User: A phenylalanine sits on a helix of the pyocin activator protein PrtN from Neisseriaceae, within the site for my 63-residue minibinder.

The target sequence is: MKHQYLDDKPTTAFILTMRYNSPYVLLDKVLQDYLPHINPKTAYQKANSQELPFPVFKADKNSNKSKFIVRITDLAKWLDNCAQDAEDEWKKVNE

The starting binder is: PSEIYKKYFNAPLTAREDLEAALKWVQERIAETKAASYANKDVKRESLEYFREHEADFLRRLQ

The two are predicted to dock like this:
């Protein structure tokens, strides 16, 4: 996977990787940090049906007890899209 | 630790000292990932690949 360091700014994905010390993060931590208001039972139902705003997968597909994990690049894409949408709306009001 | 990302958020990573700190951080993550046990071996392999790509980039920029 290529990174966006050609202009010397780190990508959102790299910054999040530094935050979590891994390019993969447990869904539970993502929910705690970015979606803390969602009922955990509802969030796990959405994870099972791929209805969260980012893809999730299990570390061990053969275990129902395996936790969901999120690839940092997918989380970063979601956050960047949210930021872009907010900027677009801000510009409509302020420019 | 987990606070290092705050220094680099949206800031250029251009000073030699900052590049060396980022390189050291990445090298530490490579060592940890190599040593760790993973249930999903693809996640381990992909994590190492991700960190090694950054290591290579930082080494090139420090030349």
């Amino acid at each position: 996977m290529k990174h966006q360091y050609l202009d010397d700014k780190p990508t959102t994905a790299f910054i999040l990787t530094m935050r979590y010390n891994s390019p993969y993060v447990l869904l539970d931590k993502v929910l705690q940090d970015y979606l803390p208001h969602i009922n955990p039972k509802t969030a796990y139902q959405k994870a099972n049906s791929q209805e969260l705003p980012f893809p999730v997968f299990k570390a061990d597909k053969n275990s129902n007890k395996s936790k969901f994990i999120v690839r940092i690049t997918d989380l970063a894409k979601w956050l960047d899209n949210c930021a872009q949408d907010a900027e677009d709306e801000w510009k409509k009001v302020n420019e | 630790p987990s606070e290092i990302y705050k220094k680099y958020f949206n800031a250029p990573l251009t000073a030699r000292e900052d590049l060396e700190a980022a390189l050291k951080w990445v090298q530490e993550r490579i060592a940890e990932t190599k040593a760790a046990s993973y249930a999903n071996k693809d996640v381990k392999r992909e994590s190492l690949e991700y960190f090694r790509e950054h290591e290579a980039d930082f080494l090139r920029r420090l030349q």

How do the two fit together?

Advisor: Every structure and every effect on binding here is computed rather than measured. That phenylalanine, target Phe14, meets binder Trp25, Val26, His54 and Phe58. The binder's first helix lies against target Ile15, Met18 and Arg19, while its third covers target Thr17, Pro23 and Tyr24. In a binder loop, Leu13 forms a backbone hydrogen bond with target Asp8.

User: With that binder as the parent sequence, what do F9G, A11K and H54A do?

Advisor: Predicted binding is improved. In the binder loop, Gly9 largely gives up Phe9's contact with target Ile15, and Lys11 only grazes the target. On the third helix, Ala54 meets target Gln4 where histidine met Phe14, and binder Tyr50 and Asp57 gain hydrogen bonds to Gln4. The smaller side chain may make room for the target's N-terminal segment, though no replacement is tested alone. This mutant becomes the parent sequence.

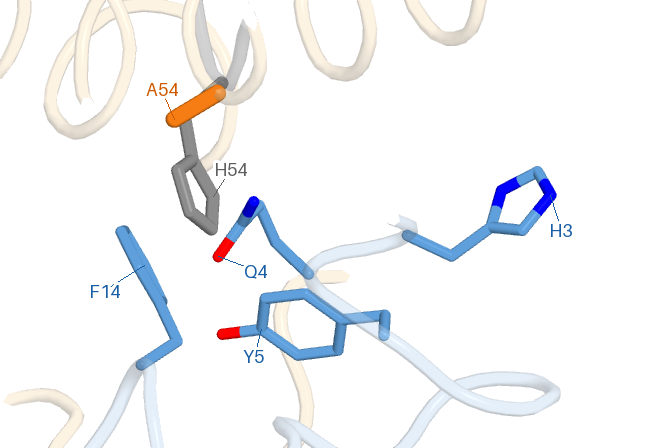
H54A is shown near target Gln4 and Phe14, with the old side chain gray, the new one orange and target residues blue. Throughout, dashed lines are the polar contacts of just the one model drawn; the text goes by what most predictions agree on, which may be fewer bonds.

User: What about W25N with E53N?

Advisor: The pair is predicted to weaken binding greatly. Trp25, on the binder's second helix, spans target Phe14, Thr17, Met18 and Asn21, while Glu53 on the third touches target Lys2. The mutant cannot be placed reliably. Asparagine probably cannot cover the surface that the broad indole ring does.

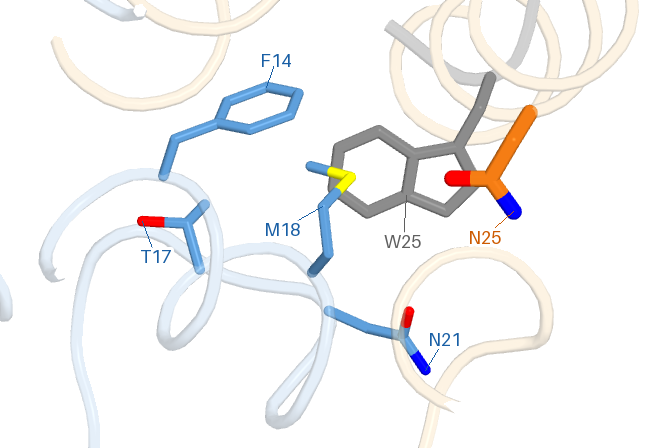
W25N is shown with target Phe14, Thr17, Met18 and Asn21.

User: How do P1D and F51L fare?

Advisor: Predicted binding is reduced. Binder Pro1 only brushes target Arg19, whereas Phe51 on the third helix rests against target Thr17 and Pro23. Leucine may fill that space less well than a ring, but the mutant's placement is uncertain and Asp1 could contribute.

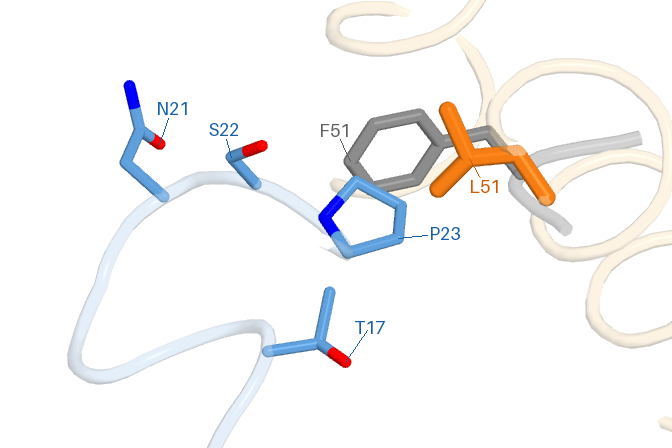
F51L appears beside target Thr17 and Pro23.

User: And V26I, D57N and F58W together?

Advisor: They are predicted to weaken binding. Binder Ile26 still meets target Phe14, Asn57 hydrogen-bonds to target Gln4, and Trp58 adds Gln4 to the contacts phenylalanine made. However, binder Tyr50 and Arg61 lose hydrogen bonds to target Gln4 and Tyr5, respectively. The replacements may rearrange the target's N-terminal segment at a net cost.

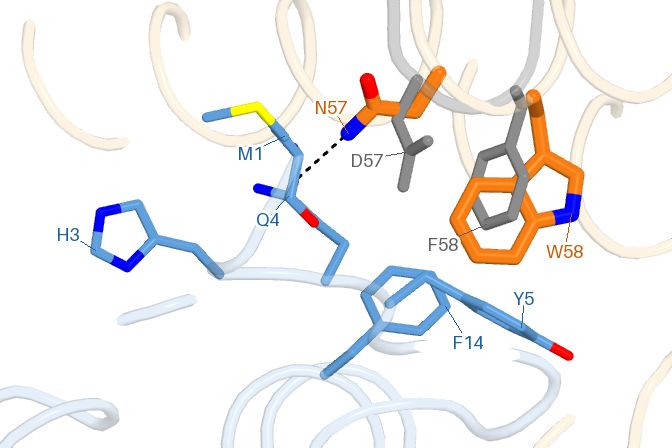
F58W and D57N are shown near target Gln4, Tyr5 and Phe14.

User: What happens with A22V and E46Y?

Advisor: Predicted binding is greatly improved. On the binder's second helix, Ala22 has no consistent target contact, but Val22 reaches target Phe14, plausibly filling out the hydrophobic cluster around it. On the third helix, Tyr46 stays against target Tyr24 but lacks glutamate's hydrogen bond. Binder Ser2 also gains a backbone hydrogen bond with target Arg19. The credit cannot be divided, and both replacements enter the parent sequence.

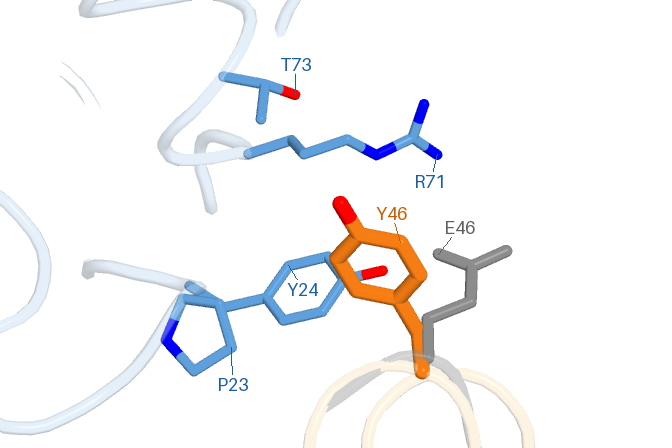
E46Y is drawn with target Pro23, Tyr24 and Thr73.

User: What do S47W and F51S do?

Advisor: They are predicted to weaken binding sharply. In the parent sequence, both third-helix residues lie against target Pro23, and Phe51 also meets target Thr17. No dependable arrangement emerges for the mutant. Tryptophan may crowd a spot suited to a small residue, while serine removes a hydrophobic ring.

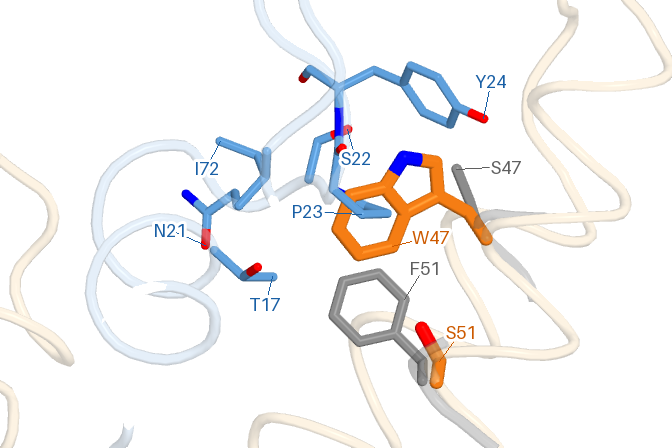
S47W and F51S are laid onto the parent's pose near target Thr17 and Pro23.

User: How about W25M and D57L?

Advisor: Predicted binding is much reduced, and the binder's position becomes uncertain. Methionine is hydrophobic, but lacks both Trp25's flat face and the ring NH that can hydrogen-bond to target Asn21. Leucine likewise cannot reproduce binder Asp57's bond to the backbone of target Gln4. Either loss could matter.

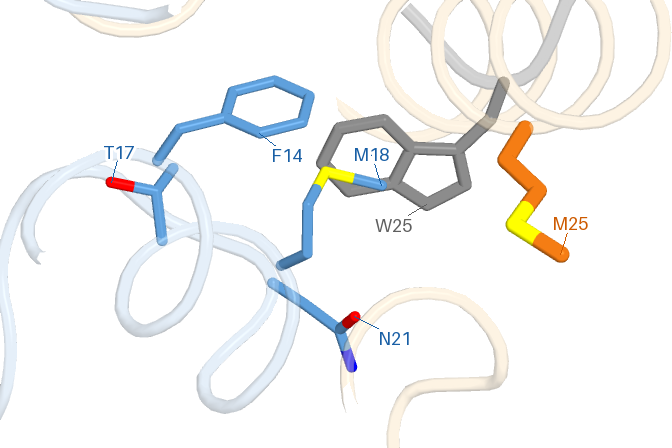
W25M appears among target Phe14, Thr17, Met18 and Asn21.

User: And Y5R with T14Y?

Advisor: This mutant is predicted to weaken binding severely. Binder Tyr5, on the first helix, lies across target Ile15, Met18 and Arg19, and Thr14 in the binder loop touches target Asp8. The new contacts cannot be read reliably, but arginine would bring positive charge to a largely nonpolar patch beside Arg19, probably a poor match.

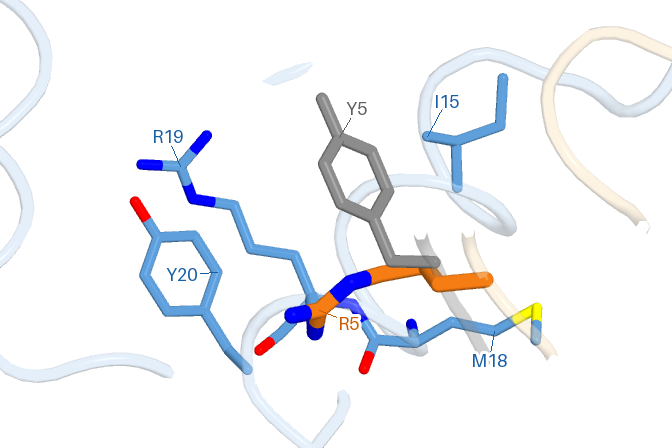
Y5R is shown against target Ile15, Met18 and Arg19.

User: What comes of S2D, K11R and L13M?

Advisor: Predicted binding is reduced. Among these binder loop residues, Asp2 loses serine's hydrogen bonds to the backbone of target Met18 and Arg19, while Arg11 stays peripheral. Met13 loses the backbone bond with target Asp8 and only skims target Tyr5. Side chains may thus influence how well a loop presents its backbone.

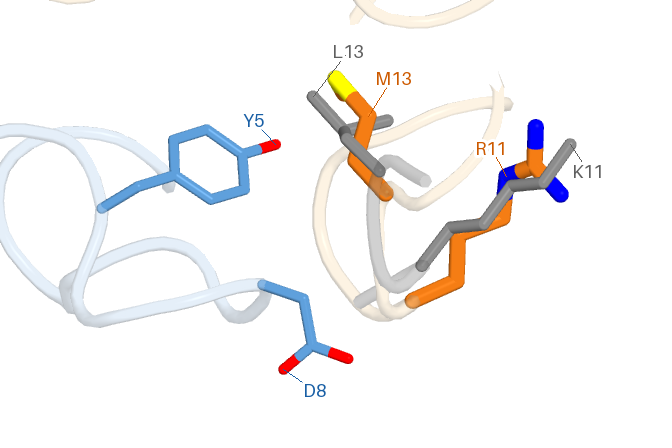
L13M and K11R are drawn with target Tyr5 and Asp8.

User: What about K11D and P12I?

Advisor: Predicted binding is essentially unchanged. In the binder loop, Asp11 hardly reaches the target, much like lysine, and Ile12 keeps proline's contact with target Asp8 while adding Lys9. Elsewhere, hydrogen bonds are both gained and lost, perhaps cancelling out. The parent sequence stays as it is.

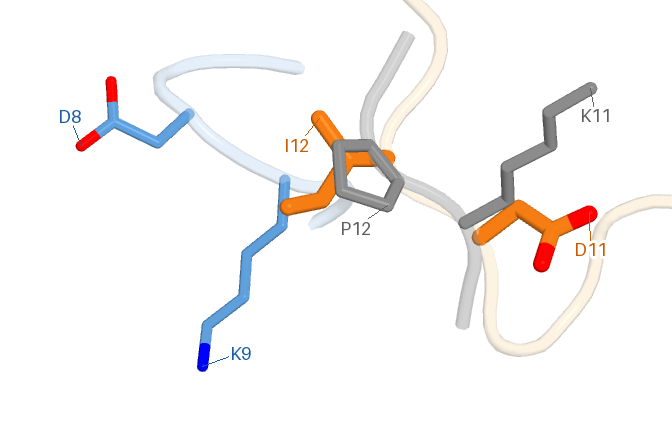
P12I and K11D appear beside target Asp8 and Lys9.

User: How does a mutant with R29K and A54D fare?

Advisor: Its predicted binding is greatly reduced. Binder Arg29, on the second helix, rests against target Asn21; lysine scarcely reaches it, and binder Trp25 loses its packing there too. Asp54 gains a hydrogen bond to target His3 but puts a carboxylate against target Phe14, where shedding water is likely to be costly.

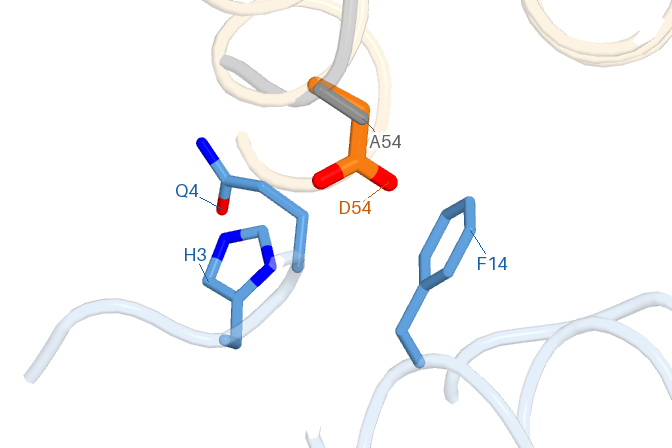
A54D is shown with target His3, Gln4 and Phe14.

User: And Y8I, W25Y and Y50D?

Advisor: Together they are predicted to weaken binding greatly, leaving no trustworthy model of the complex. Binder Tyr8 makes only glancing contacts, but Tyr50 lies against target Phe14, Thr17 and Pro23 and hydrogen-bonds to Gln4 and Thr17. Aspartate there swaps a ring for a charge, while tyrosine offers less surface than binder Trp25. Both changes plausibly disrupt the center of the interface.

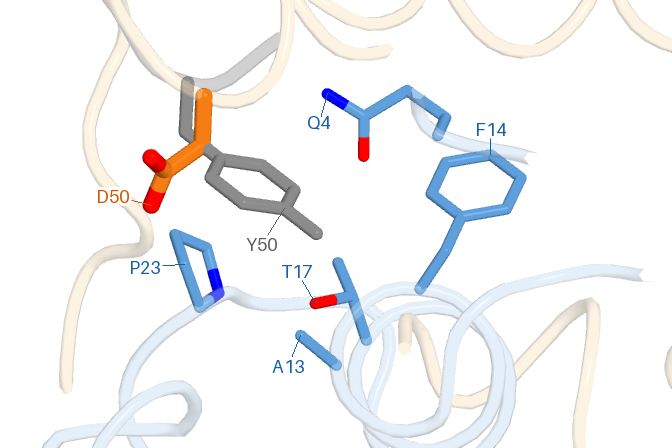
Y50D is laid onto the parent's pose near target Phe14, Thr17 and Pro23.

User: What do P1I and R60E do?

Advisor: Predicted binding is sharply reduced. Binder Pro1 and the third helix's Arg60 hardly touch the target, and Glu60 has no steady contact. Ile1, however, settles against target Met18 and the binder shifts, with Ser2 losing its hydrogen bonds and Ile4 its contact with Met18. Isoleucine may compete with its neighbors for that methionine, though the charge reversal could also matter.

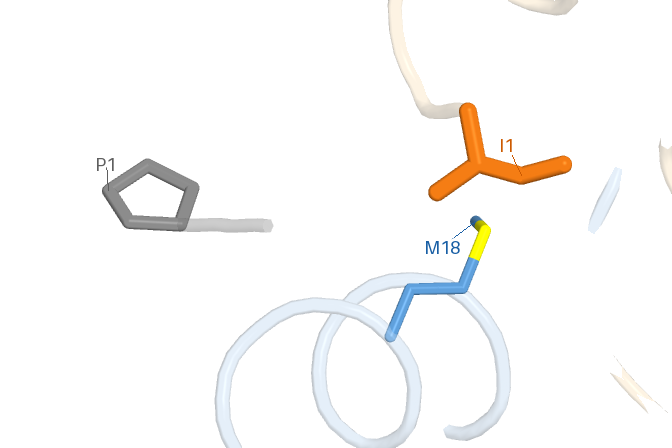
P1I is shown at target Met18, with the old binder laid onto the new pose.

User: How about L13D with Y46S?

Advisor: These replacements are predicted to weaken binding. Binder Asp13 loses leucine's contact with target Tyr5 and its backbone bond with target Asp8, possibly because the aspartates repel each other. Binder Ser46 still touches target Tyr24 and gains a hydrogen bond to it, so the visible losses lie in the loop and near the binder's N-terminus.

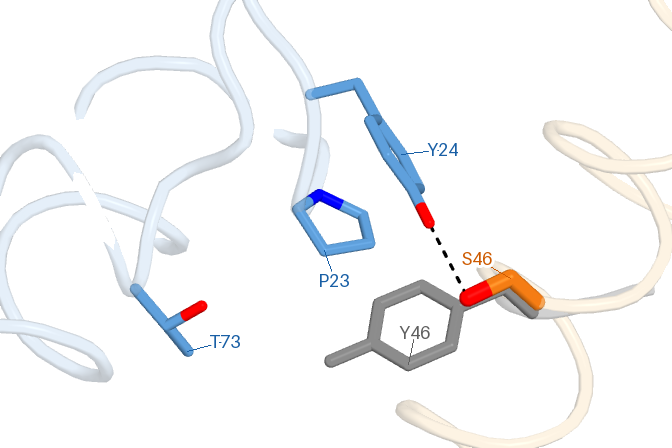
Y46S appears with target Pro23, Tyr24 and Thr73.

User: What happens with Y8F, L13Y and Y50F?

Advisor: Here predicted binding is reduced. Binder Phe8 remains marginal, and Tyr13 keeps the bond with target Asp8 while adding contacts. Binder Phe50 preserves the ring's packing but loses the hydrogen bonds to target Gln4 and Thr17. That suggests the hydroxyl is useful, although binder Arg29 also loses contact with target Asn21.

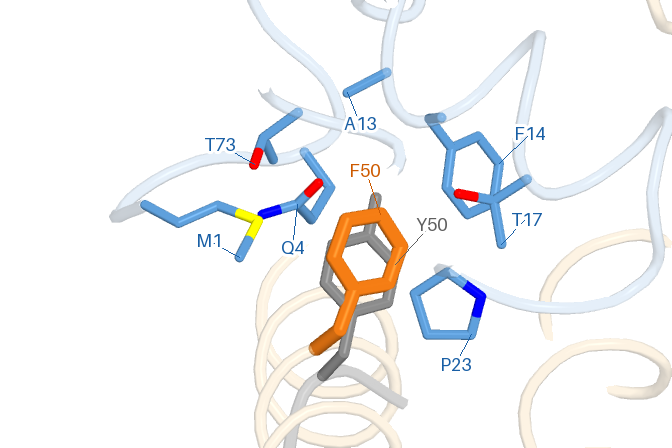
Y50F is drawn with target Gln4, Phe14, Thr17 and Pro23.

User: And Y8E, Y50N and F51Y?

Advisor: Predicted binding is strongly reduced, with no reliable placement of the binder. Asparagine is probably too short to replace binder Tyr50 across target Phe14, Thr17 and Pro23. Binder Tyr51 adds a hydroxyl that may not fit near Thr17 and Pro23, and Glu8 adds charge at the rim.

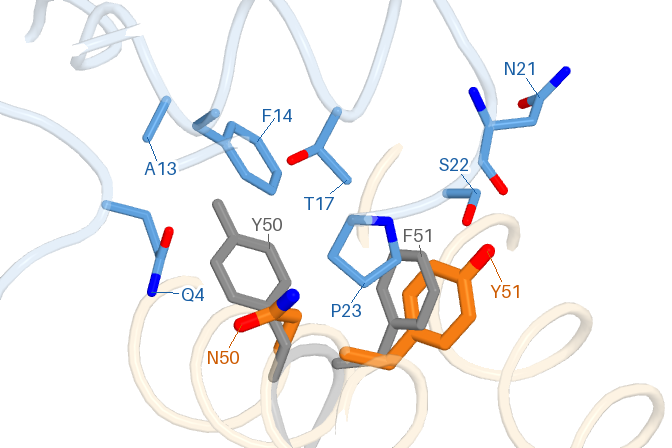
Y50N and F51Y are laid onto the parent's pose beside target Phe14, Thr17 and Pro23.

User: What about S2M and F58W?

Advisor: They leave predicted binding about unchanged. Binder Met2 trades serine's hydrogen bonds for nonpolar contact with target Ile15 and Met18, which may compensate. Binder Trp58 stays on target Phe14 but loses target Tyr5. Neither replacement is carried forward.

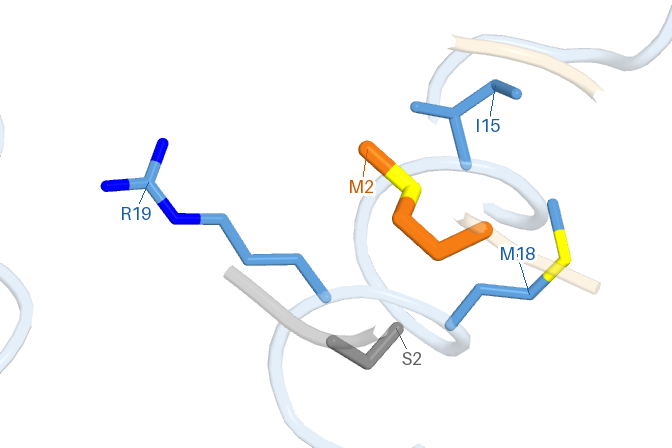
S2M is shown near target Ile15, Met18 and Arg19, with the old binder laid onto the new pose.

User: How do V43I and Y46E fare?

Advisor: They are predicted to strengthen binding. On the binder's third helix, Ile43 keeps valine's contact with target Tyr24 but not with target Phe57. The return to Glu46 restores a hydrogen bond to Tyr24. A nonpolar neighbor plus an acceptor may suit that tyrosine's ring and hydroxyl, though neither effect is isolated. Both join the parent sequence.

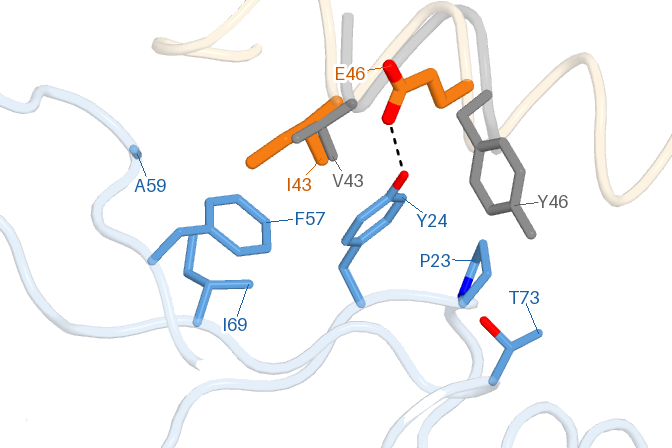
V43I and Y46E are drawn with target Tyr24, Phe57 and Ile69.

User: What do Y5W, W25V and R61M do?

Advisor: Predicted binding is greatly reduced. In the parent sequence, binder Tyr5 covers target Ile15, Met18 and Arg19, Trp25 bridges target Phe14 and Asn21, and Arg61 touches target Leu6. The mutant has no well-defined placement. Valine seems too small to stand in for tryptophan, but the other replacements may share the blame.

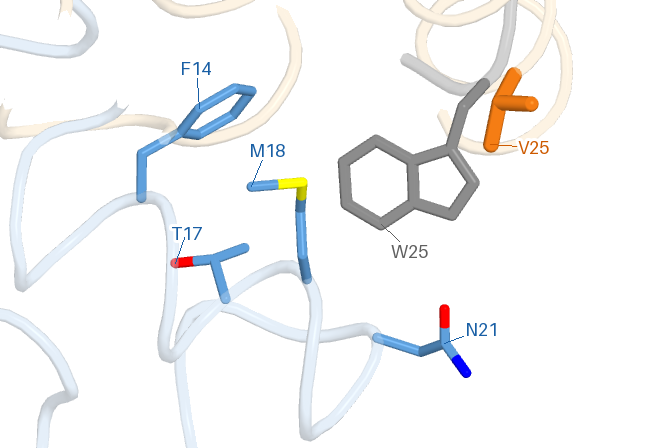
W25V is laid onto the parent's pose among target Phe14, Thr17, Met18 and Asn21.

User: Which design comes out best overall?

Advisor: The one carrying F9G, A11K, A22V, V43I and H54A, whose predicted binding is greatly improved over the start.

Its sequence is: PSEIYKKYGNKPLTAREDLEAVLKWVQERIAETKAASYANKDIKRESLEYFREAEADFLRRLQ

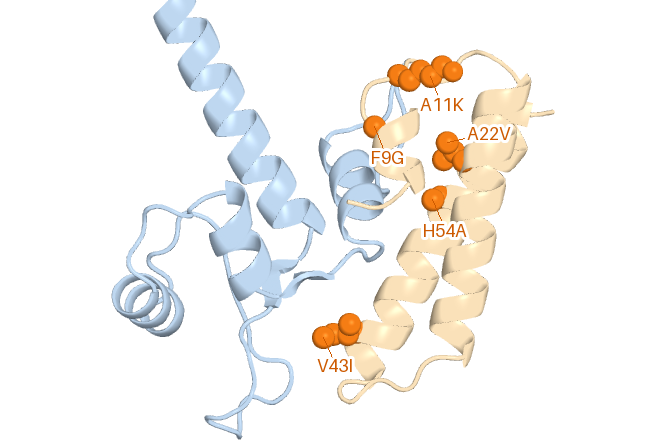
The whole final complex shows the target in pale blue and the binder in pale orange, with side chains that differ from the start as orange spheres.

User: So what does this target want from a binder?

Advisor: The predictions favor a hydrophobic cradle for target Phe14, built from binder Val22, Trp25, Val26 and Phe58. Trp25 also covers target Thr17 and Met18 and hydrogen-bonds to Asn21. Every mutant lacking it has far weaker predicted binding, although each carries other replacements too.

Around target Thr17 and Pro23, they favor binder Tyr50 with its hydroxyl, aromatic Phe51 and small Ser47. Binder Ile43 and Glu46 offer target Tyr24 nonpolar contact and a hydrogen bond, binder Tyr5 covers target Ile15, Met18 and Arg19, and binder Arg29 reaches target Asn21. Small, neutral Ala54 appears to suit the space by target Gln4, and Leu13 pairs the binder loop with target Asp8.

The predictions argue against shrinking the central aromatic residues or placing charge at binder positions 5, 13, 50 and 54, while positions 11 and 12 look more tolerant. They also disfavor new contacts at the rim that come at the price of shifting the binder.